A binder for this site on a VOC family protein from Gammaproteobacteria has to deal with mixed chemistry. Oily methionine, leucine and valine side chains lie close to acidic groups and stretches of exposed loop backbone. Covering the oily parts is generally favourable, but any polar group covered along with them loses its water and needs a new partner.

The target sequence is: MIPNNADDKSEDKSMTQPLGTIRQLAYVVKDMNTALDYWINTLGARPFFTMEHAALENQKYYGEPTNADISVALGNSGDLQIELIVQHNEAKSVYKDFLEAGRQGVHHIALMPEDYAATHAQYLSSGHKPAFELSLGGAPVVYFDTLDKVGHYIELWDNSSVFKDMFLLVEDAAKNWDGSNPVRPMPLG

The starting design, a 64-residue minibinder, is: MDDEKMTPAEIRQSIAEAEEEVRKNEAILNGPASKDYTPRHKQDMRFQVGIHKYGIMRAREGLQ

Folding the sequences together gives this model.
């Protein structure tokens, strides 16, 4: 089968990554304010939007129900979203595992494939294990245990409109930052 | 991927779909059905409303 690169190249040839490109780089941190200060005031990624005690539904840690209580902050470094995560409770999770292992550095990268279900199935058929699963805004998210391959987890986001709009909101704010409110709550209705 | 740019008709359909989601969530949040949802589930519904309202605003700007 010849790839249909001619029909999909209206933008450029770099769009031949069928599983999606890296949209997010994420860190698990011990202290959110310390991390925010560094990213904003030293690295210049701003503003960040916070989601305190995120309503992560149907959480499963290696297939077992759990209830991790996390807060996140989302910002952008150019076209790449930066996520900072703190876990408040002792529930089993990929975030808790990271901290208990004494790990520092990148916790995961995130991809938003055009076809989440197909990509998820492809990862499973290739022998990847789901380490953490949840939904937010009714849309699924999965982390695959890829520590032995790339040193961190790979997260897949469903390509739902709510997730796309969330990425857009954060990206727009970084591109058009007005110099005020470098930390903001995620908008609620 | 810029090849995902939508036609004006597709943008209007996307707006209509997001507006319907906002309407459904707000009807639950502000009506008697809200008592059938947990506080955490309602928090997620408010997140969805806020994010969709942003997306609607952006999509409408794209039609100008």
């Amino acid at each position: 089968m010849i790839p249909n690169n001619a029909d999909d190249k209206s933008e450029d040839k770099s769009m031949t990554q069928p599983l999606g490109t890296i949209r997010q780089l994420a860190y698990v941190v011990k202290d959110m304010n310390t991390a925010l200060d560094y990213w904003i005031n030293t690295l210049g990624a701003r503003p960040f939007f916070t989601m305190e005690h995120a309503a992560l539904e149907n959480q499963k840690y290696y297939g077992e129900p759990t209830n991790a209580d996390i807060s996140v902050a989302l910002g952008n470094s150019g076209d790449l979203q930066i996520e900072l995560i703190v876990q408040h409770n002792e529930a089993k999770s990929v975030y808790k595992d990271f901290l208990e292992a004494g790990r520092q550095g990148v916790h995961h990268i995130a991809l938003m494939p055009e076809d989440y279900a197909a990509t998820h199935a492809q990862y499973l058929s290739s022998g990847h294990k789901p380490a953490f699963e949840l939904s937010l805004g009714g849309a699924p998210v999965v982390y695959f245990d890829t520590l032995d391959k790339v040193g961190h987890y790979i997260e897949l986001w469903d390509n739902s409109s709510v997730f796309k709009d969330m990425f857009l909101l954060v990206e727009d704010a970084a591109k058009n930052w007005d110099g005020s409110n470098p930390v903001r709550p995620m908008p609620l209705g | 991927m810029d090849d995902e740019k939508m036609t004006p008709a597709e943008i209007r359909q996307s707006i209509a779909e997001a507006e319907e989601e906002v309407r459904k969530n707000e009807a639950i949040l502000n009506g008697p059905a809200s008592k059938d949802y947990t506080p955490r589930h309602k928090q997620d519904m408010r997140f969805q409303v806020g994010i969709h309202k942003y997306g609607i605003m952006r999509a409408r700007e794209g039609l100008q």

All structures and outcomes here are computed predictions, not experimental measurements. The starting design meets the target with its third helix, where every swap sits unless noted otherwise. Each mutant is built on, and compared with, the best design so far, called the current lead.

## Mutant 1: F47S

The binder's F47 rests among target residues M51, L136, G137, V162, M166 and M186. Under F47S, interaction with the target is predicted to be strongly disfavoured. The mutant cannot be placed reliably on the target. A small, polar serine probably leaves empty the hydrophobic space that the ring fills, and the starting design stays in front.

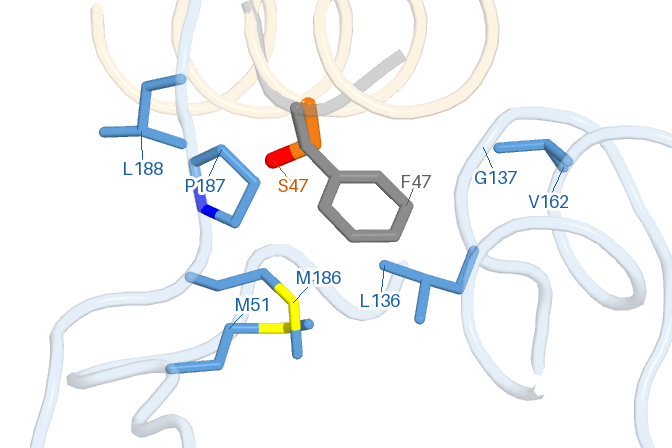
F47S laid onto the earlier pose, with the old side chain in gray, the new one in orange and target residues, including M51, L136, V162 and M186, in blue. Only one of the repeated predictions is pictured each time, with dashes for its possible hydrogen bonds; only those that persist from model to model count as bonds in the text.

## Mutant 2: Q43N

The binder's Q43 hydrogen-bonds to the backbone of target H53 and touches A55. Modelled in complex with the target, the slightly shorter Q43N appears to be a stronger binder. N43 makes no lasting contact with the target, so the contacts do not explain the gain. This mutant becomes the current lead.

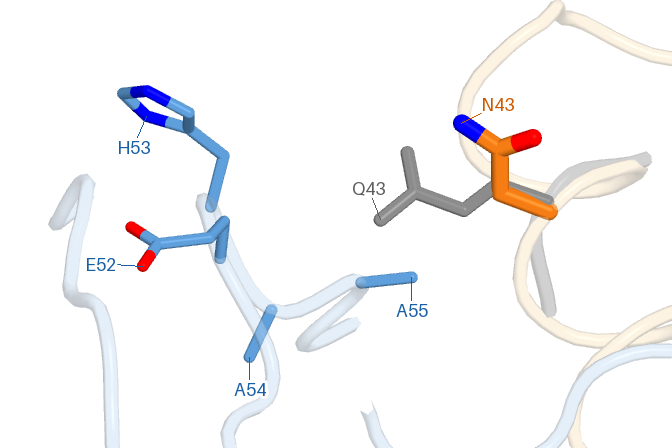
Q43N beside target residues E52, H53, A54 and A55.

## Mutant 3: F47M/I51K

One turn along from F47, the binder's I51 lies against target V162, D165, M166 and M186, sharing much of the ring's patch. With F47M/I51K applied, binding is expected to fall sharply, and no dependable bound arrangement emerges. Methionine lacks the ring's flat face, while lysine brings a charge into largely oily surroundings. Either could be responsible, and neither is kept.

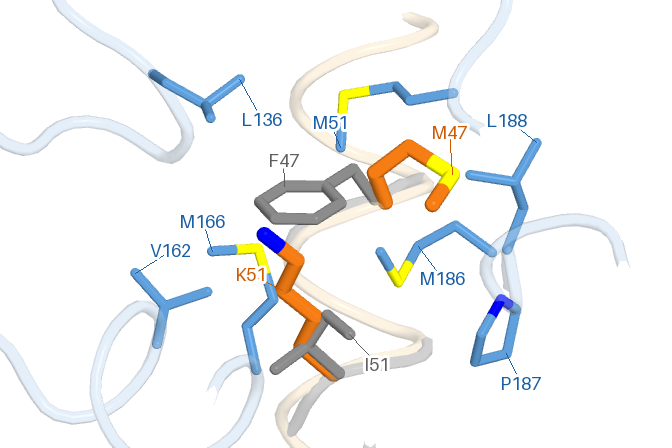
F47M/I51K laid onto the earlier pose, among target M51, L136, V162, M166 and M186.

## Mutant 4: V49E

The binder's V49 touches G189, the last residue of the target chain. In the prediction, V49E performs far worse than the current lead, and its position on the target is uncertain. One possible reason is repulsion between the glutamate and the target's terminal carboxylate. Valine stays.

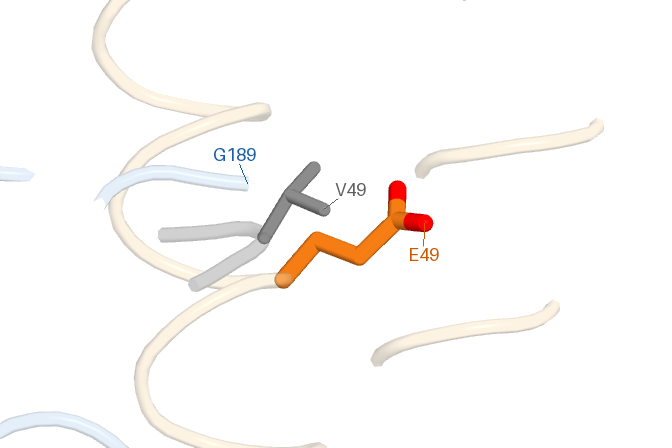
V49E next to target G189.

## Mutant 5: D44V/I51W

The binder's D44 hydrogen-bonds to the backbone of target G137, while its I51 sits on the patch around target V162 and M166. Under D44V/I51W, the computed interaction is heavily disfavoured, with no trustworthy complex to inspect. Valine's side chain cannot hydrogen-bond, and tryptophan may be too bulky for the space. The two effects cannot be separated, and both swaps are dropped.

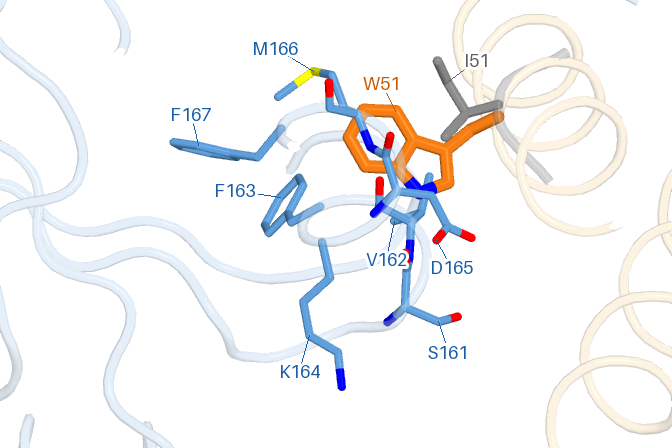
I51W laid onto the earlier pose, alongside target residues S161 to F167.

## Mutant 6: M1S/R40T

M1, in the binder's opening loop, has no regular partner on the target. The binder's R40 hydrogen-bonds to target N67 and the A54 backbone, and leans on A55 and E57. Modelled with the target, M1S/R40T looks like a stronger binder and becomes the current lead.

S1 also stays free, T40 touches only target A55, and the binder's D44 now lies near the like-charged target E57. These contacts offer no clear reason for the gain. Perhaps holding a long, flexible arginine in place costs more than its hydrogen bonds return, but neither swap is tested alone.

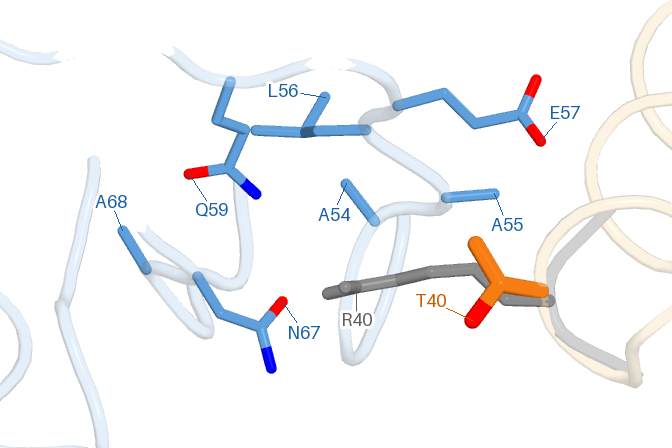
R40T with target residues including A54, A55, E57 and N67.

## Mutant 7: H41K/I51M

In the current lead, H41 rests against target E57 and hydrogen-bonds to it, and I51 meets target V162, D165, M166 and M186. With H41K/I51M applied, predicted binding is roughly maintained.

The new methionine keeps all of isoleucine's partners, as seems reasonable for a nonpolar side chain of similar size. K41 has a backbone hydrogen bond with target E57, which the binder's T40 now touches as well. The current lead is unchanged.

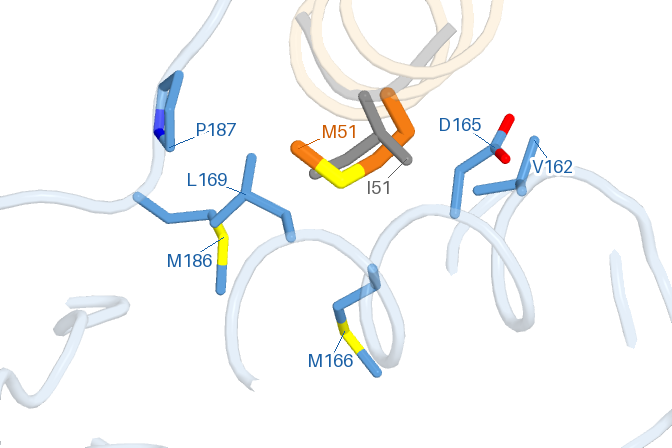
I51M among target residues including V162, D165, M166 and M186.

## Mutant 8: D44E

The binder's D44 bonds to the backbone of target G137 and sits close to E57. D44E keeps the charge and adds one methylene group. Against the target, it is computed to perform far worse than the current lead.

The binder shifts. E44 lies against target G137 and G138 without the hydrogen bond, and the binder's Q48 bonds to the G137 backbone instead. T40 loses target A55, and H41 loses target E57. Aspartate's shorter reach seems to suit this loop, and it is retained.

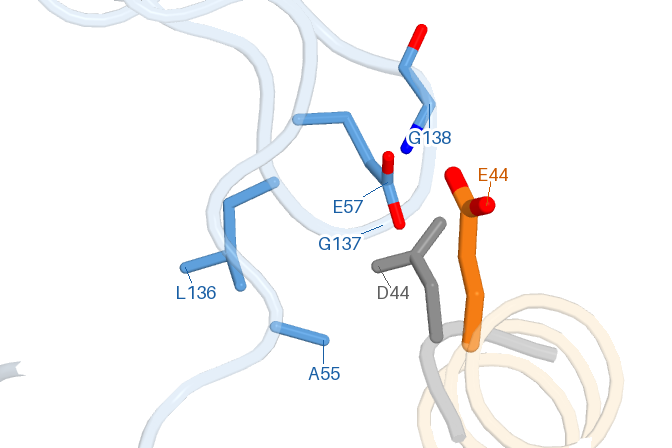
D44E with target A55, E57, L136, G137 and G138.

## Mutant 9: F47L

This swap puts leucine, another hydrophobic residue, where the binder's F47 meets target M51, L136, M166 and their neighbours. Under F47L, the interaction is predicted to be strongly disfavoured, and the binder finds no convincing placement. Oiliness alone is apparently not enough, so the ring's size and shape probably matter too. F47 remains.

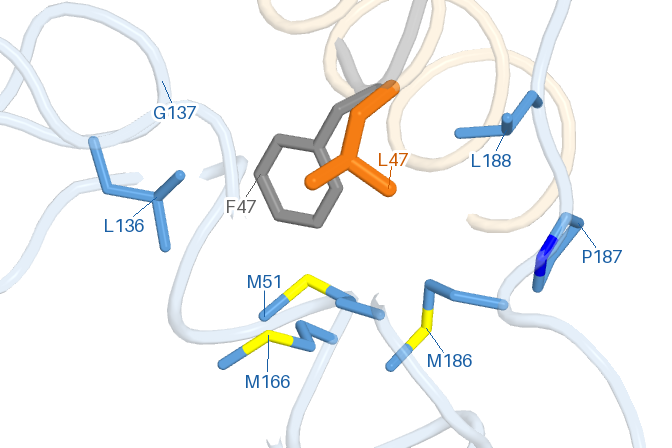
F47L laid onto the earlier pose, near target M51, L136, M166 and M186.

## Mutant 10: H41K

Here the binder's H41, which touches and hydrogen-bonds to target E57, is swapped on its own. In the modelled complex, H41K seems a weaker binder, and it is set aside.

K41 has only a backbone hydrogen bond with target E57, and the binder's Y54 loses touch with target L168. Histidine likely fits against the glutamate better. Since H41K/I51M comes out about level, I51M may offset this loss, although it is never tried alone.

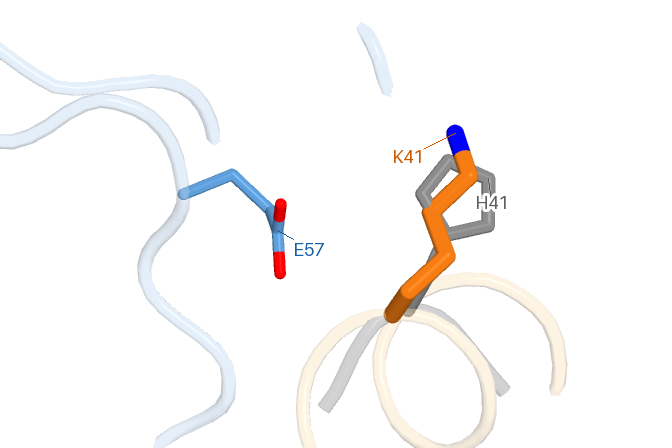
H41K beside target E57.

## Mutant 11: H41R/I51P

These swaps again alter the binder's contact with target E57 and its hold on target V162, D165, M166 and M186. With H41R/I51P applied, binding is expected to be greatly reduced.

R41 only grazes target E57, and P51 no longer reaches target M186. The binder's F47 gains target F163, its H52 bonds to target D165, and its D44 is no longer close to target E57, yet none of this rescues the mutant. Proline may also strain the helix, as it lacks a backbone NH. Neither swap is kept.

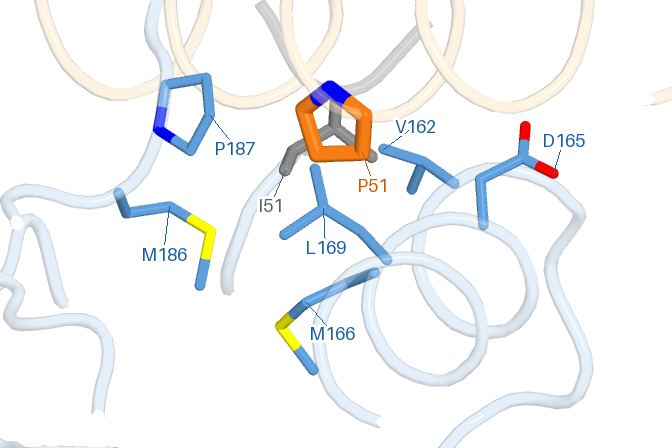
I51P with target residues including V162, D165, M166 and M186.

## Mutant 12: N43W/Y54H

The binder's N43 just brushes target A55, whereas its Y54 lies across target L168, L169 and D172 and hydrogen-bonds to that aspartate. N43W/Y54H is predicted to fare far worse than the current lead, and its bound geometry is unresolved. Tryptophan might crowd the target loop, or histidine might cover the leucines less well than tyrosine. Both are discarded.

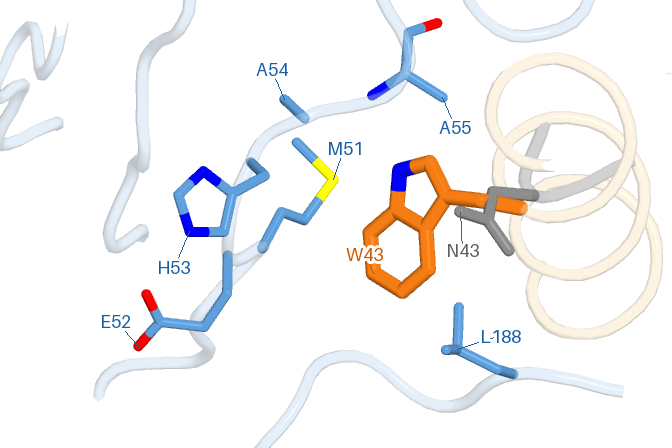
N43W laid onto the earlier pose, near target M51 to A55 and L188.

## Mutant 13: Q48K/R58L

The binder's Q48 touches target G137, and its R58 rests on target L168 while forming a salt bridge with D172. Under Q48K/R58L, the modelled interaction is severely disfavoured, leaving no reliable contacts to read. Leucine cannot form the salt bridge, which is a plausible cause, but a new charge beside the target loop could also contribute. The current lead stands.

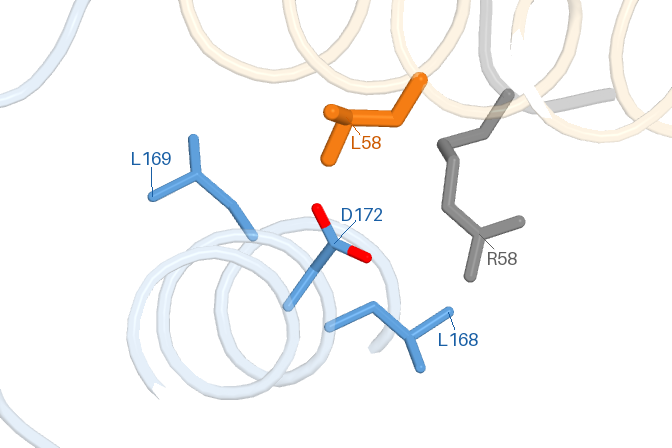
R58L with target L168, L169 and D172.

## Mutant 14: F47V/Q48E

The binder's F47 and Q48 both touch target G137, and the ring also covers the adjoining hydrophobic patch. Modelled with the target, F47V/Q48E appears to be a much weaker binder, with no well-defined way of docking. Valine is probably too small, in line with the serine and leucine results, and glutamate adds negative charge near an acidic surface. Neither carries forward.

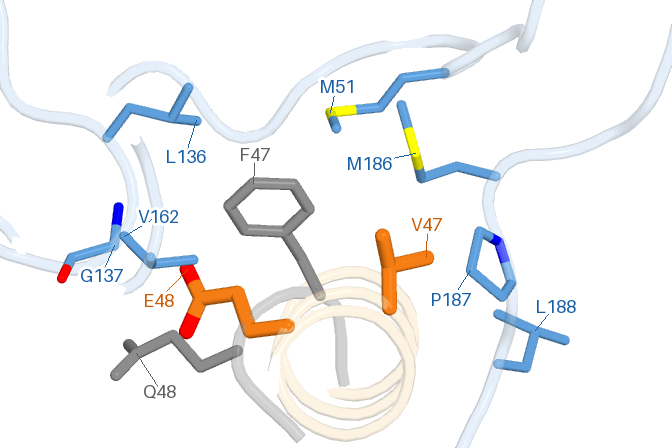
F47V/Q48E with target residues including M51, L136, G137, V162 and M186.

## Mutant 15: D3Y/N43Q

D3, in the binder's opening loop, makes no consistent target contact, and its N43 only skims target A55. With D3Y/N43Q applied, predicted binding is enhanced, and both swaps are kept.

Y3 hydrogen-bonds to target D165 and lies against D165 and L168. Nearby, the binder's S1 reaches target L168 and its D2 forms a salt bridge with target K164. The restored Q43 rests on target A55. The newly engaged loop is a likely source of the gain, since glutamine ranks below asparagine in mutant 2, but no mutant isolates D3Y.

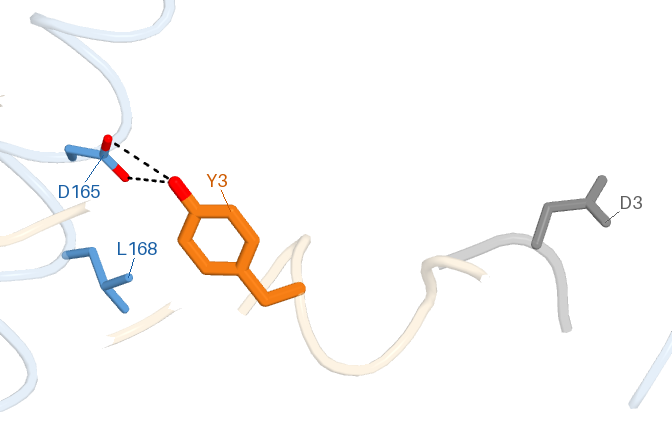
D3Y beside target D165 and L168, with the old binder laid onto the new pose.

## What this target wants

The best design overall is mutant 15, which differs from the start by M1S/D3Y/R40T. It is predicted to bind far better than the starting design, and its interface is modelled with confidence.

Its sequence is: SDYEKMTPAEIRQSIAEAEEEVRKNEAILNGPASKDYTPTHKQDMRFQVGIHKYGIMRAREGLQ

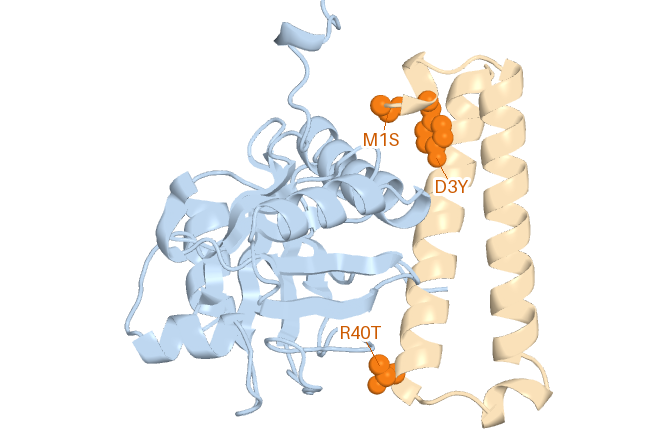
The whole final complex, with the target in pale blue, the binder in pale orange and the side chains that differ from the start as orange spheres.

The predictions favour a hydrophobic centre on the binder's third helix. Position 47 calls for phenylalanine against target M51, L136, V162, M166 and M186, and even leucine falls far short. Position 51 suits a medium-sized nonpolar residue, isoleucine or possibly methionine. Mutants with lysine, tryptophan or proline there rank poorly, though each carries a second swap.

Around that centre, the models prefer a short aspartate at binder position 44 for the backbone of target G137 and G138, histidine at 41 for target E57, and valine at 49 by the target's chain end. The binder's Y54 and R58 each combine contact with target L168 and a polar link to D172. They look worth keeping, although the evidence comes only from paired swaps.

At the edges, the favoured design has a compact threonine at 40 and a tyrosine at 3 that meets target D165 and L168, while position 43 accepts glutamine or asparagine. The predictions argue most clearly against shrinking the binder's F47, lengthening its D44 or putting an acid at its position 49.